The target is a carboxymuconolactone decarboxylase-like domain-containing protein.

Target sequence: MSDQSQPSAQEQSSSSSSSSMYETGLSTRKAVLGSTHVSRSLANTNAFTLPMQETITEFAWGSIWNRPGLDRRQRSLMNIGILIALNRQLELGVHVRGAVRNGLSELEIREAVMHSLVYCGAPAAMEGMRTVDKTLEEMEREGEIKRELK

Starting binder sequence: MNAEEIQAEFEDLLEEFAGLNNYFQRLMRYHADDPDFARAGVRHFQDLVEELIQEFRDKGGTPEQIQELIERYREYDRILNALLAEIIAAN

Co-folded model of the target and the binder:
């Protein structure tokens, strides 16, 4: 191993690791949330916010979302519950779209909201239900899902 | 989409292309000591913008709007490739 004798070996190793994780993260982020959403998020980035965007792309999308043990469908279900508990309605809509893209059914998504009722309380779950219902209706208008639970 | 909605999305895309170009320039400069990272940045810009153009075409963008998006994409692509060449030369 000849990496230890070069001043740039540590930089190259760090850069290679960071580059690979960023590339994987951007690919995963696009696959889950869609290129339109990702492009808008990146296009609104400035010099102040760049490190946060890079870190989210690398760590959340390149590392965590690709860990073995939970697949993308399972992670989307968990995120729906978390976003309801934190009252993050805009992000909830984004991740409901992602859940559909990851192959979750309308029924599975509804039951994630129902499950959240027991642990988050009725006001949070009812608001989450409205957001999910609205998002799915928008997606049906766009042709991305056929709703069966109308 | 009706023509008004299509025109609005076209205008949004023009702004998004500029923002994406700025984003990848900043990202590439932030990692200017890593030409492989910078090369990947150009590829990421190309992939995103090509996907956006295709999605807009599928939504009913007019040939004239599509051509303008393509011309803007080519200009930004030249800018990023020039930055990549600068980064490669500096390393």
């Amino acid at each position: 191993m000849s990496d230890q004798s070069q001043p740039s070996a540590q930089e190259q190793s760090s850069s290679s690791s960071s580059s690979s994780m960023y590339e994987t993260g951007l690919s995963t982020r696009k696959a889950v949330l869609g290129s339109t959403h990702v492009s808008r998020s990146l296009a609104n980035t400035n010099a102040f916010t760049l490190p946060m965007q890079e870190t989210i792309t690398e760590f959340a999308w390149g590392s965590i979302w690709n860990r073995p043990g939970l697949d993308r469908r399972q992670r989307s279900l968990m995120n729906i519950g978390i976003l309801i508990a934190l009252n993050r309605q805009l992000e909830l809509g984004v991740h409901v779209r992602g859940a559909v893209r990851n192959g979750l059914s309308e029924l599975e998504i509804r039951e994630a909201v129902m499950h959240s009722l027991v642990y988050c309380g009725a006001p949070a779950a009812m608001e989450g239900m409205r957001t999910v219902d609205k998002t799915l209706e928008e997606m049906e208008r766009e042709g991305e899902i056929k709703r069966e639970l109308k | 989409m009706n023509a008004e909605e299509i025109q609005a999305e076209f205008e949004d895309l023009l702004e998004e292309f500029a923002g994406l170009n700025n984003y990848f320039q900043r990202l590439m400069r932030y990692h200017a000591d890593d030409p492989d990272f910078a090369r990947a940045g150009v590829r990421h810009f190309q992939d995103l913008v090509e996907e956006l153009i295709q999605e807009f075409r599928d939504k009913g963008g007019t040939p004239e709007q599509i051509q303008e998006l393509i011309e803007r994409y080519r200009e930004y692509d030249r800018i990023l490739n020039a930055l990549l060449a600068e980064i490669i030369a500096a390393n």

All structures and effects of sequence changes were inferred from computer predictions, not measured.

## Candidate 1

The starting binder served as the first reference, the best design so far. With F37L/E55A, computed binding went down sharply. On binder helix 2, F37 had rested against target S18, S19 and Y22, while E55 had hydrogen-bonded to target T36. The candidate could not be placed reliably, and neither change could be blamed alone.

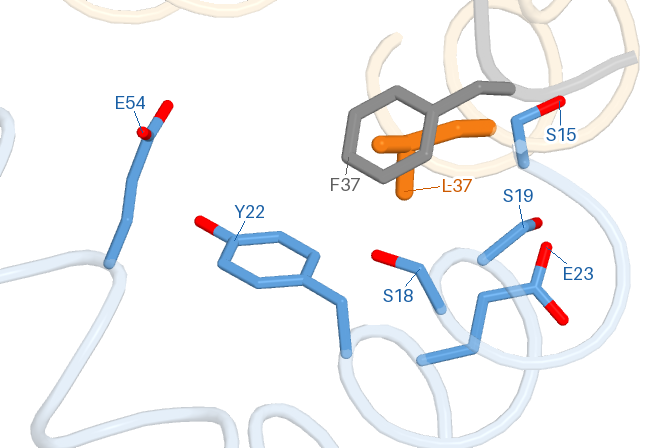
F37L near target S18, S19 and Y22, with the old side chain gray, the new one orange and target residues blue. Throughout, dashed lines are the polar contacts of just the one model drawn; a bond that most other predictions lack is treated as absent in the text.

## Candidate 2

G19F/R43V was computed to be highly unfavorable. Binder G19, on helix 1, had only grazed target A43, and R43, on helix 2, had formed a salt bridge with target E23. No dependable complex emerged, perhaps because of the added bulk, the lost charge or both.

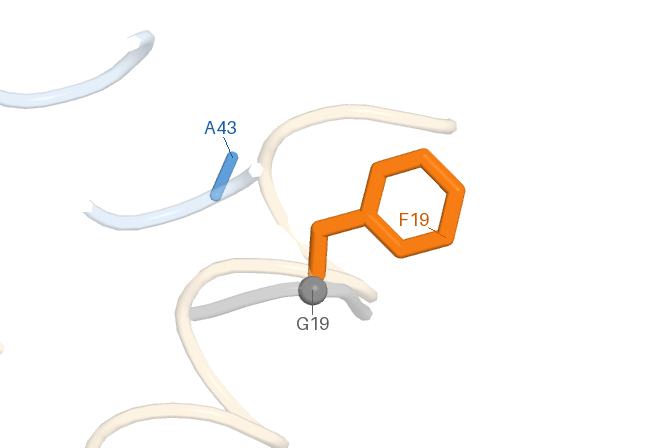
G19F beside target A43.

## Candidate 3

Predicted affinity decreased with D33N/E55S. The binder's loop residue D33 had brushed target S15, and neither new side chain held a steady contact. Serine was probably too short to reach target T36 as glutamate had, although the loop change may also have mattered.

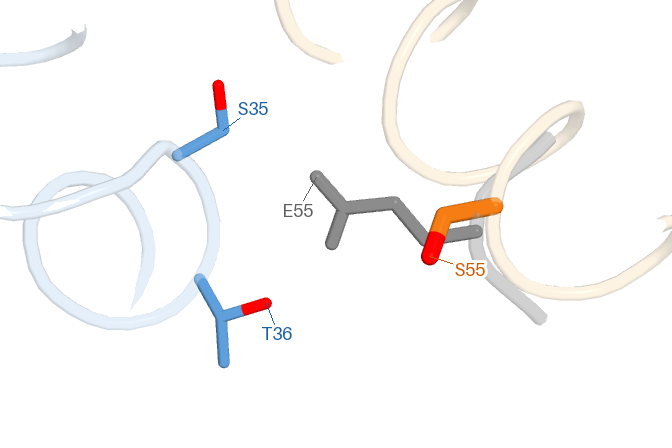
E55S with target S35 and T36.

## Candidate 4

E16S/F24S, both on helix 1, was expected to be a much weaker binder. E16 had paired with target R40, while F24 had lightly touched target Y22, L26 and L42. Serines offer neither charge nor hydrophobic bulk, but without a reliable bound model the cause remained uncertain.

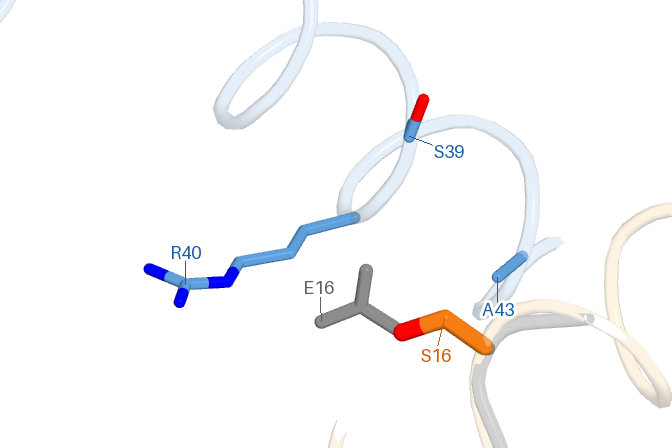
E16S laid onto the reference pose, near target S39, R40 and A43.

## Candidate 5

With R26M/Y30K, both on helix 1, computed binding went up sharply. R26 had hydrogen-bonded to the backbone of target T45 and leaned on N46 and A47. Methionine gave up that bond and lay along the same loop residues. At binder position 30, tyrosine's contact with target L50 gave way to a salt bridge between lysine and target E54.

A flexible nonpolar chain plausibly suited the loop, and a positive charge the glutamate, but their contributions were not separated. Binder L20 and A40 also gained contacts with target A43 and E23, respectively. This candidate became the reference.

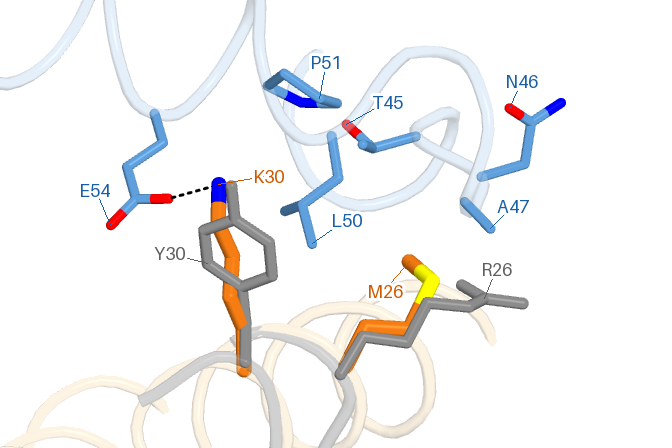
R26M/Y30K with target T45, N46, A47, L50 and E54.

## Candidate 6

L48H, on helix 2, greatly decreased predicted affinity. Leucine had nestled against target K30 and S35, whereas the histidine variant found no convincing placement. A rigid, polar ring may have fitted poorly where leucine could meet the hydrocarbon part of the target's lysine.

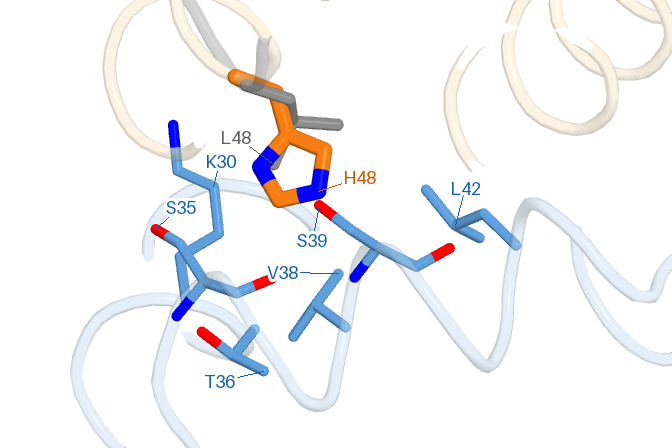
L48H laid onto the reference pose, near target K30 and S35.

## Candidate 7

M26N/E55T was computed to be unfavorable. The binder adopted a different pose, in which N26 had no lasting contact with the target loop and T55 only skimmed target S39, leaving T36 without its former hydrogen bond. Both side chains were shorter, so either might have fallen out of reach.

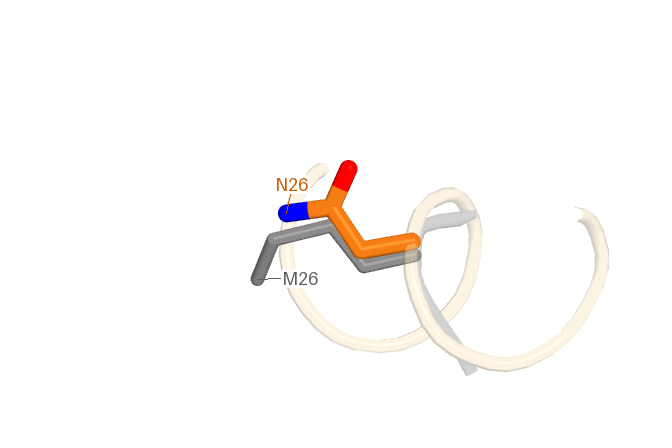
M26N with the reference binder laid onto the new pose and no target residue close enough to draw.

## Candidate 8

Computed binding went down steeply with Y23T, on helix 1. Tyrosine had hydrogen-bonded to target Y22 and spread across L42, T45 and L50. Threonine still touched L42 and T45 and bonded to the L42 backbone, but lost Y22 and L50. New packing by neighboring binder residues apparently could not replace the reach of the ring and its hydroxyl.

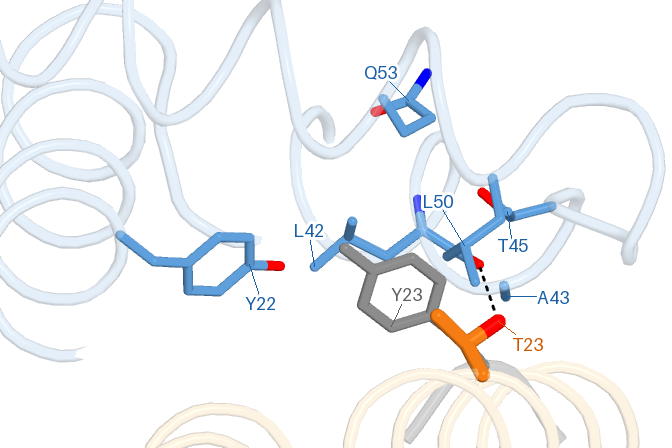
Y23T among target Y22, L42, T45 and L50.

## Candidate 9

Predicted affinity increased with E16M, on helix 1. Glutamate had held target R40 through a salt bridge and a backbone hydrogen bond. Methionine instead lay against target S39 and R40, while binder D12 took over the salt bridge and binder R43 paired with target E23. The likely benefit was added nonpolar packing with the target's arginine still paired. E16M joined R26M/Y30K in the reference.

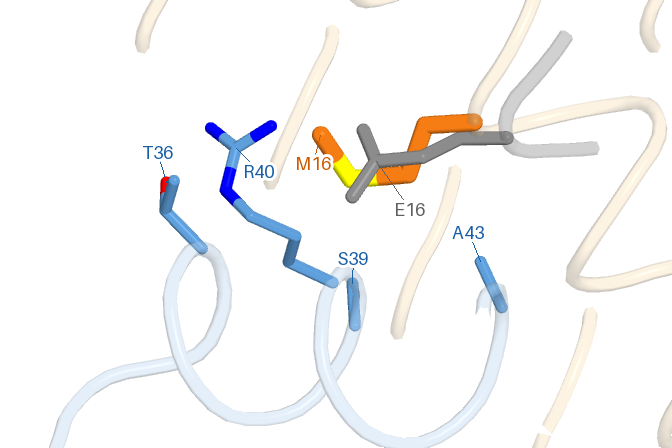
E16M beside target S39 and R40.

## Candidate 10

E51D, on helix 2, left computed binding about the same. The shorter aspartate kept the hydrogen bond and packing with target S35 but lost the salt bridge to target K30, suggesting that this bridge contributed little. The reference retained E51.

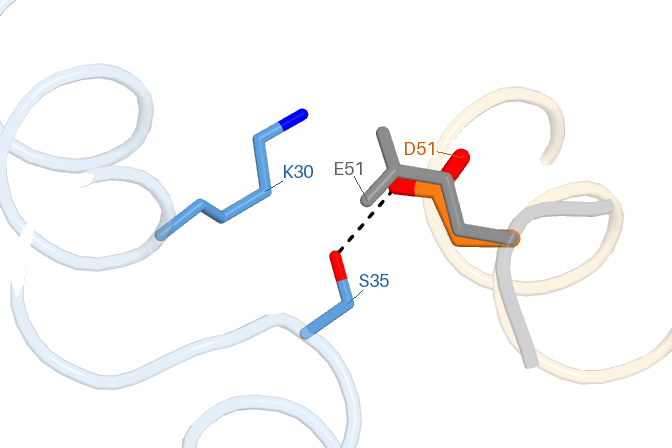
E51D with target K30 and S35.

## Candidate 11

F37H/L52H, both on helix 2, was computed to be roughly neutral. H37 stayed against target S19 but left Y22. H52 exchanged leucine's contact with target T36 for S35 and added a hydrogen bond to S39. Gains and losses may have cancelled. Binder E55 also lost its bond to target T36, which therefore seemed dispensable here. Neither change was kept.

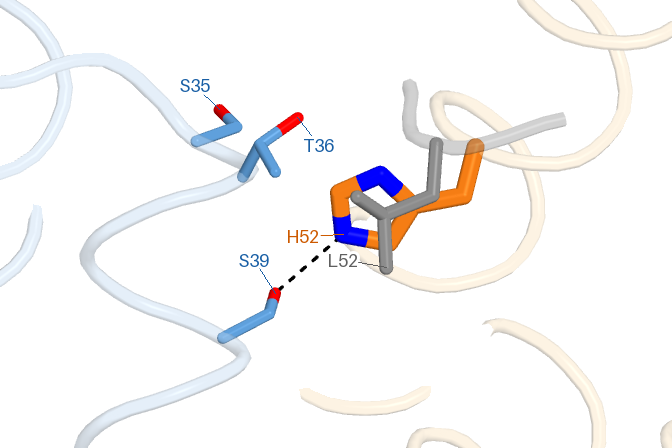
L52H near target S35, T36 and S39.

## Candidate 12

L20P was expected to give a far weaker binder. Leucine had covered target S39 and A43, and with proline no trustworthy arrangement was found. Proline lacks the backbone amide hydrogen that a helix relies on, so it probably distorted helix 1 as well as removing packing.

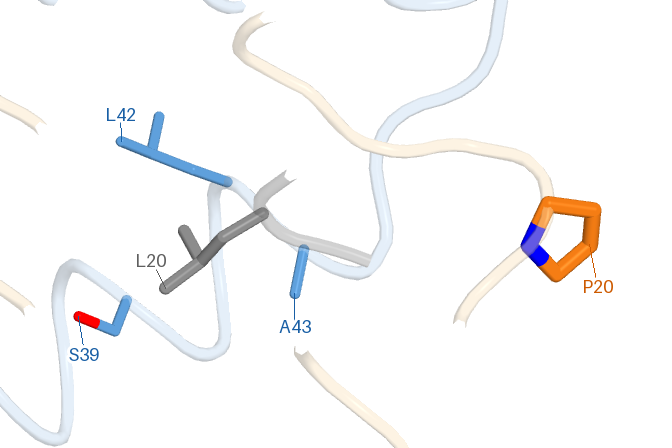
L20P laid onto the reference pose, near target S39, L42 and A43.

## Candidate 13

Predicted affinity barely moved with H44I, on helix 2. Isoleucine preserved histidine's contacts with target E23 and L26 and also reached Y22. The site appeared to accept either side chain, and the extra contact brought no clear benefit. The reference kept H44.

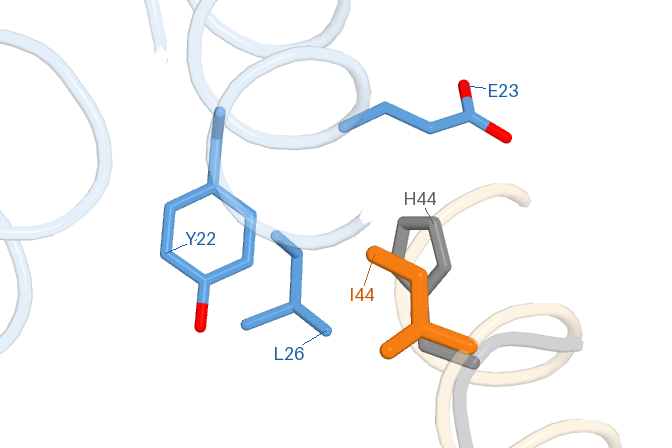
H44I against target Y22, E23 and L26.

## Candidate 14

L20F/F37Y was computed to be strongly unfavorable. F20 touched target S39 and A43, as leucine had. Y37 left target Y22, lay against S18 and S19, and hydrogen-bonded to E54 and E58. These contacts did not readily explain so large a loss, though either larger side chain might have disturbed the fit.

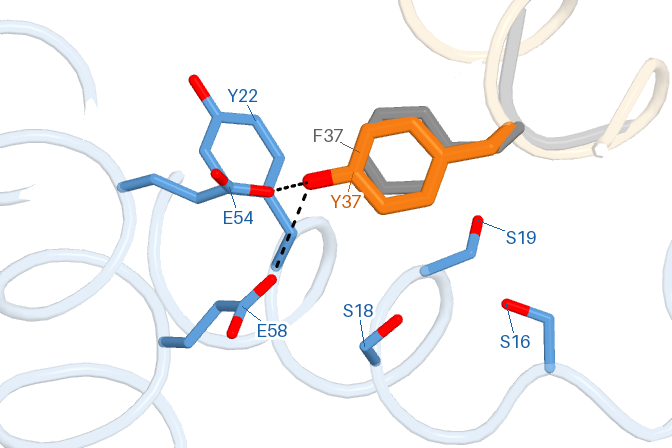
F37Y with the reference binder laid onto the new pose, near target S18, S19, Y22, E54 and E58.

## Candidate 15

Computed binding went down with M16Q/L48I. Q16 hydrogen-bonded to target S39 and stayed against R40, while I48 kept target K30 but lost S35. Salt bridges from binder R43 and E51 also disappeared. Greater polarity at 16 or altered branching at 48 could have loosened the interface.

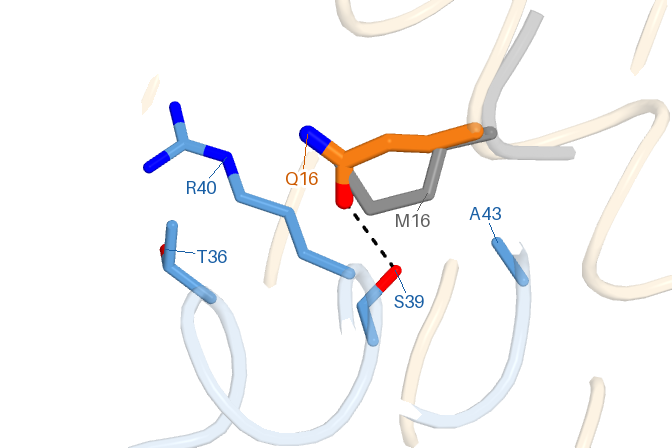
M16Q beside target S39 and R40.

## Candidate 16

D34N made little difference to predicted affinity. This binder loop residue had only glanced against target S19, and asparagine made no persistent contact, so there was apparently little to lose. The change was not carried forward.

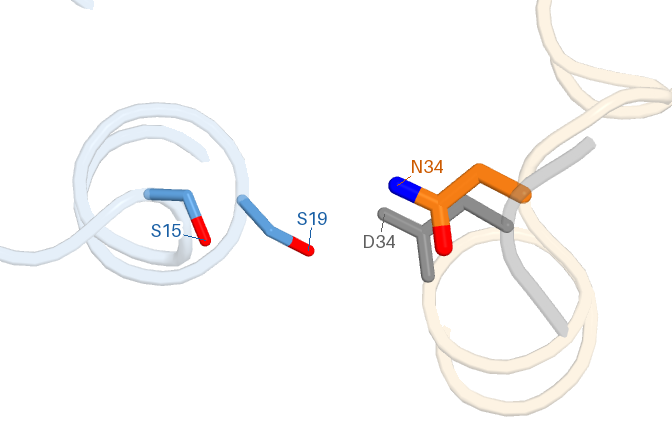
D34N near target S15 and S19.

## Candidate 17

M26V/E55L was expected to be a weaker binder. Valine touched target A47 and L50 but no longer T45 or N46, and leucine could not hydrogen-bond to target T36. Reduced coverage of the target loop would also fit M26N, but both candidates altered E55 too, leaving the cause unresolved.

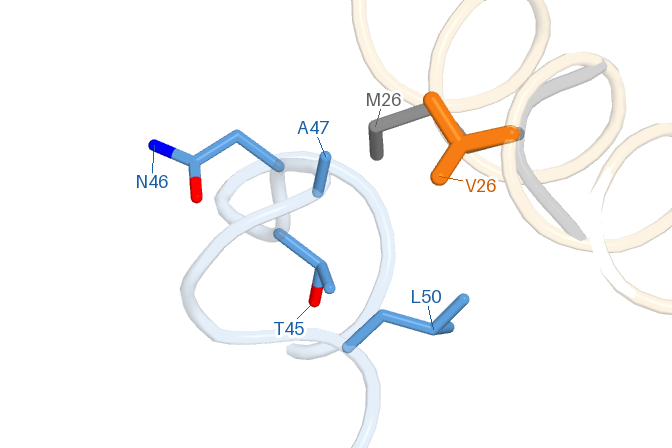
M26V with target T45, N46, A47 and L50.

## What the predictions favored

The best design was candidate 9, carrying E16M/R26M/Y30K, with a confidently modelled interface and predicted affinity far above that of the start.

Final binder sequence: MNAEEIQAEFEDLLEMFAGLNNYFQMLMRKHADDPDFARAGVRHFQDLVEELIQEFRDKGGTPEQIQELIERYREYDRILNALLAEIIAAN

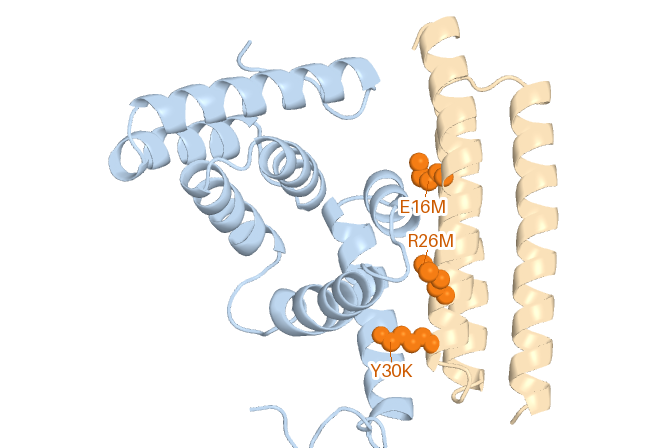
The final complex, with the target pale blue, the binder pale orange and the E16M/R26M/Y30K side chains as orange spheres.

On binder helix 1, the predictions favored nonpolar and aromatic packing flanked by complementary charges. Single changes supported methionine at 16, against target S39 and R40, and tyrosine at 23, spanning target Y22, L42, T45 and L50. Methionine at 26, along the target loop, and lysine at 30, opposite target E54, were favored as a pair. Binder L20 covered target S39 and A43, and D12 paired with target R40.

On helix 2, the clearest preference was for leucine at 48, against target K30 and S35. The case for keeping binder F37, R43 and E55 rested only on paired changes, while positions 44 and 51 and loop position 34 tolerated the alternatives tried.

The predictions argued against proline at 20, a small side chain at 23, histidine at 48, and enlarging 20 and 37 together. New hydrogen bonds generally brought no computed advantage when they came at the expense of existing packing.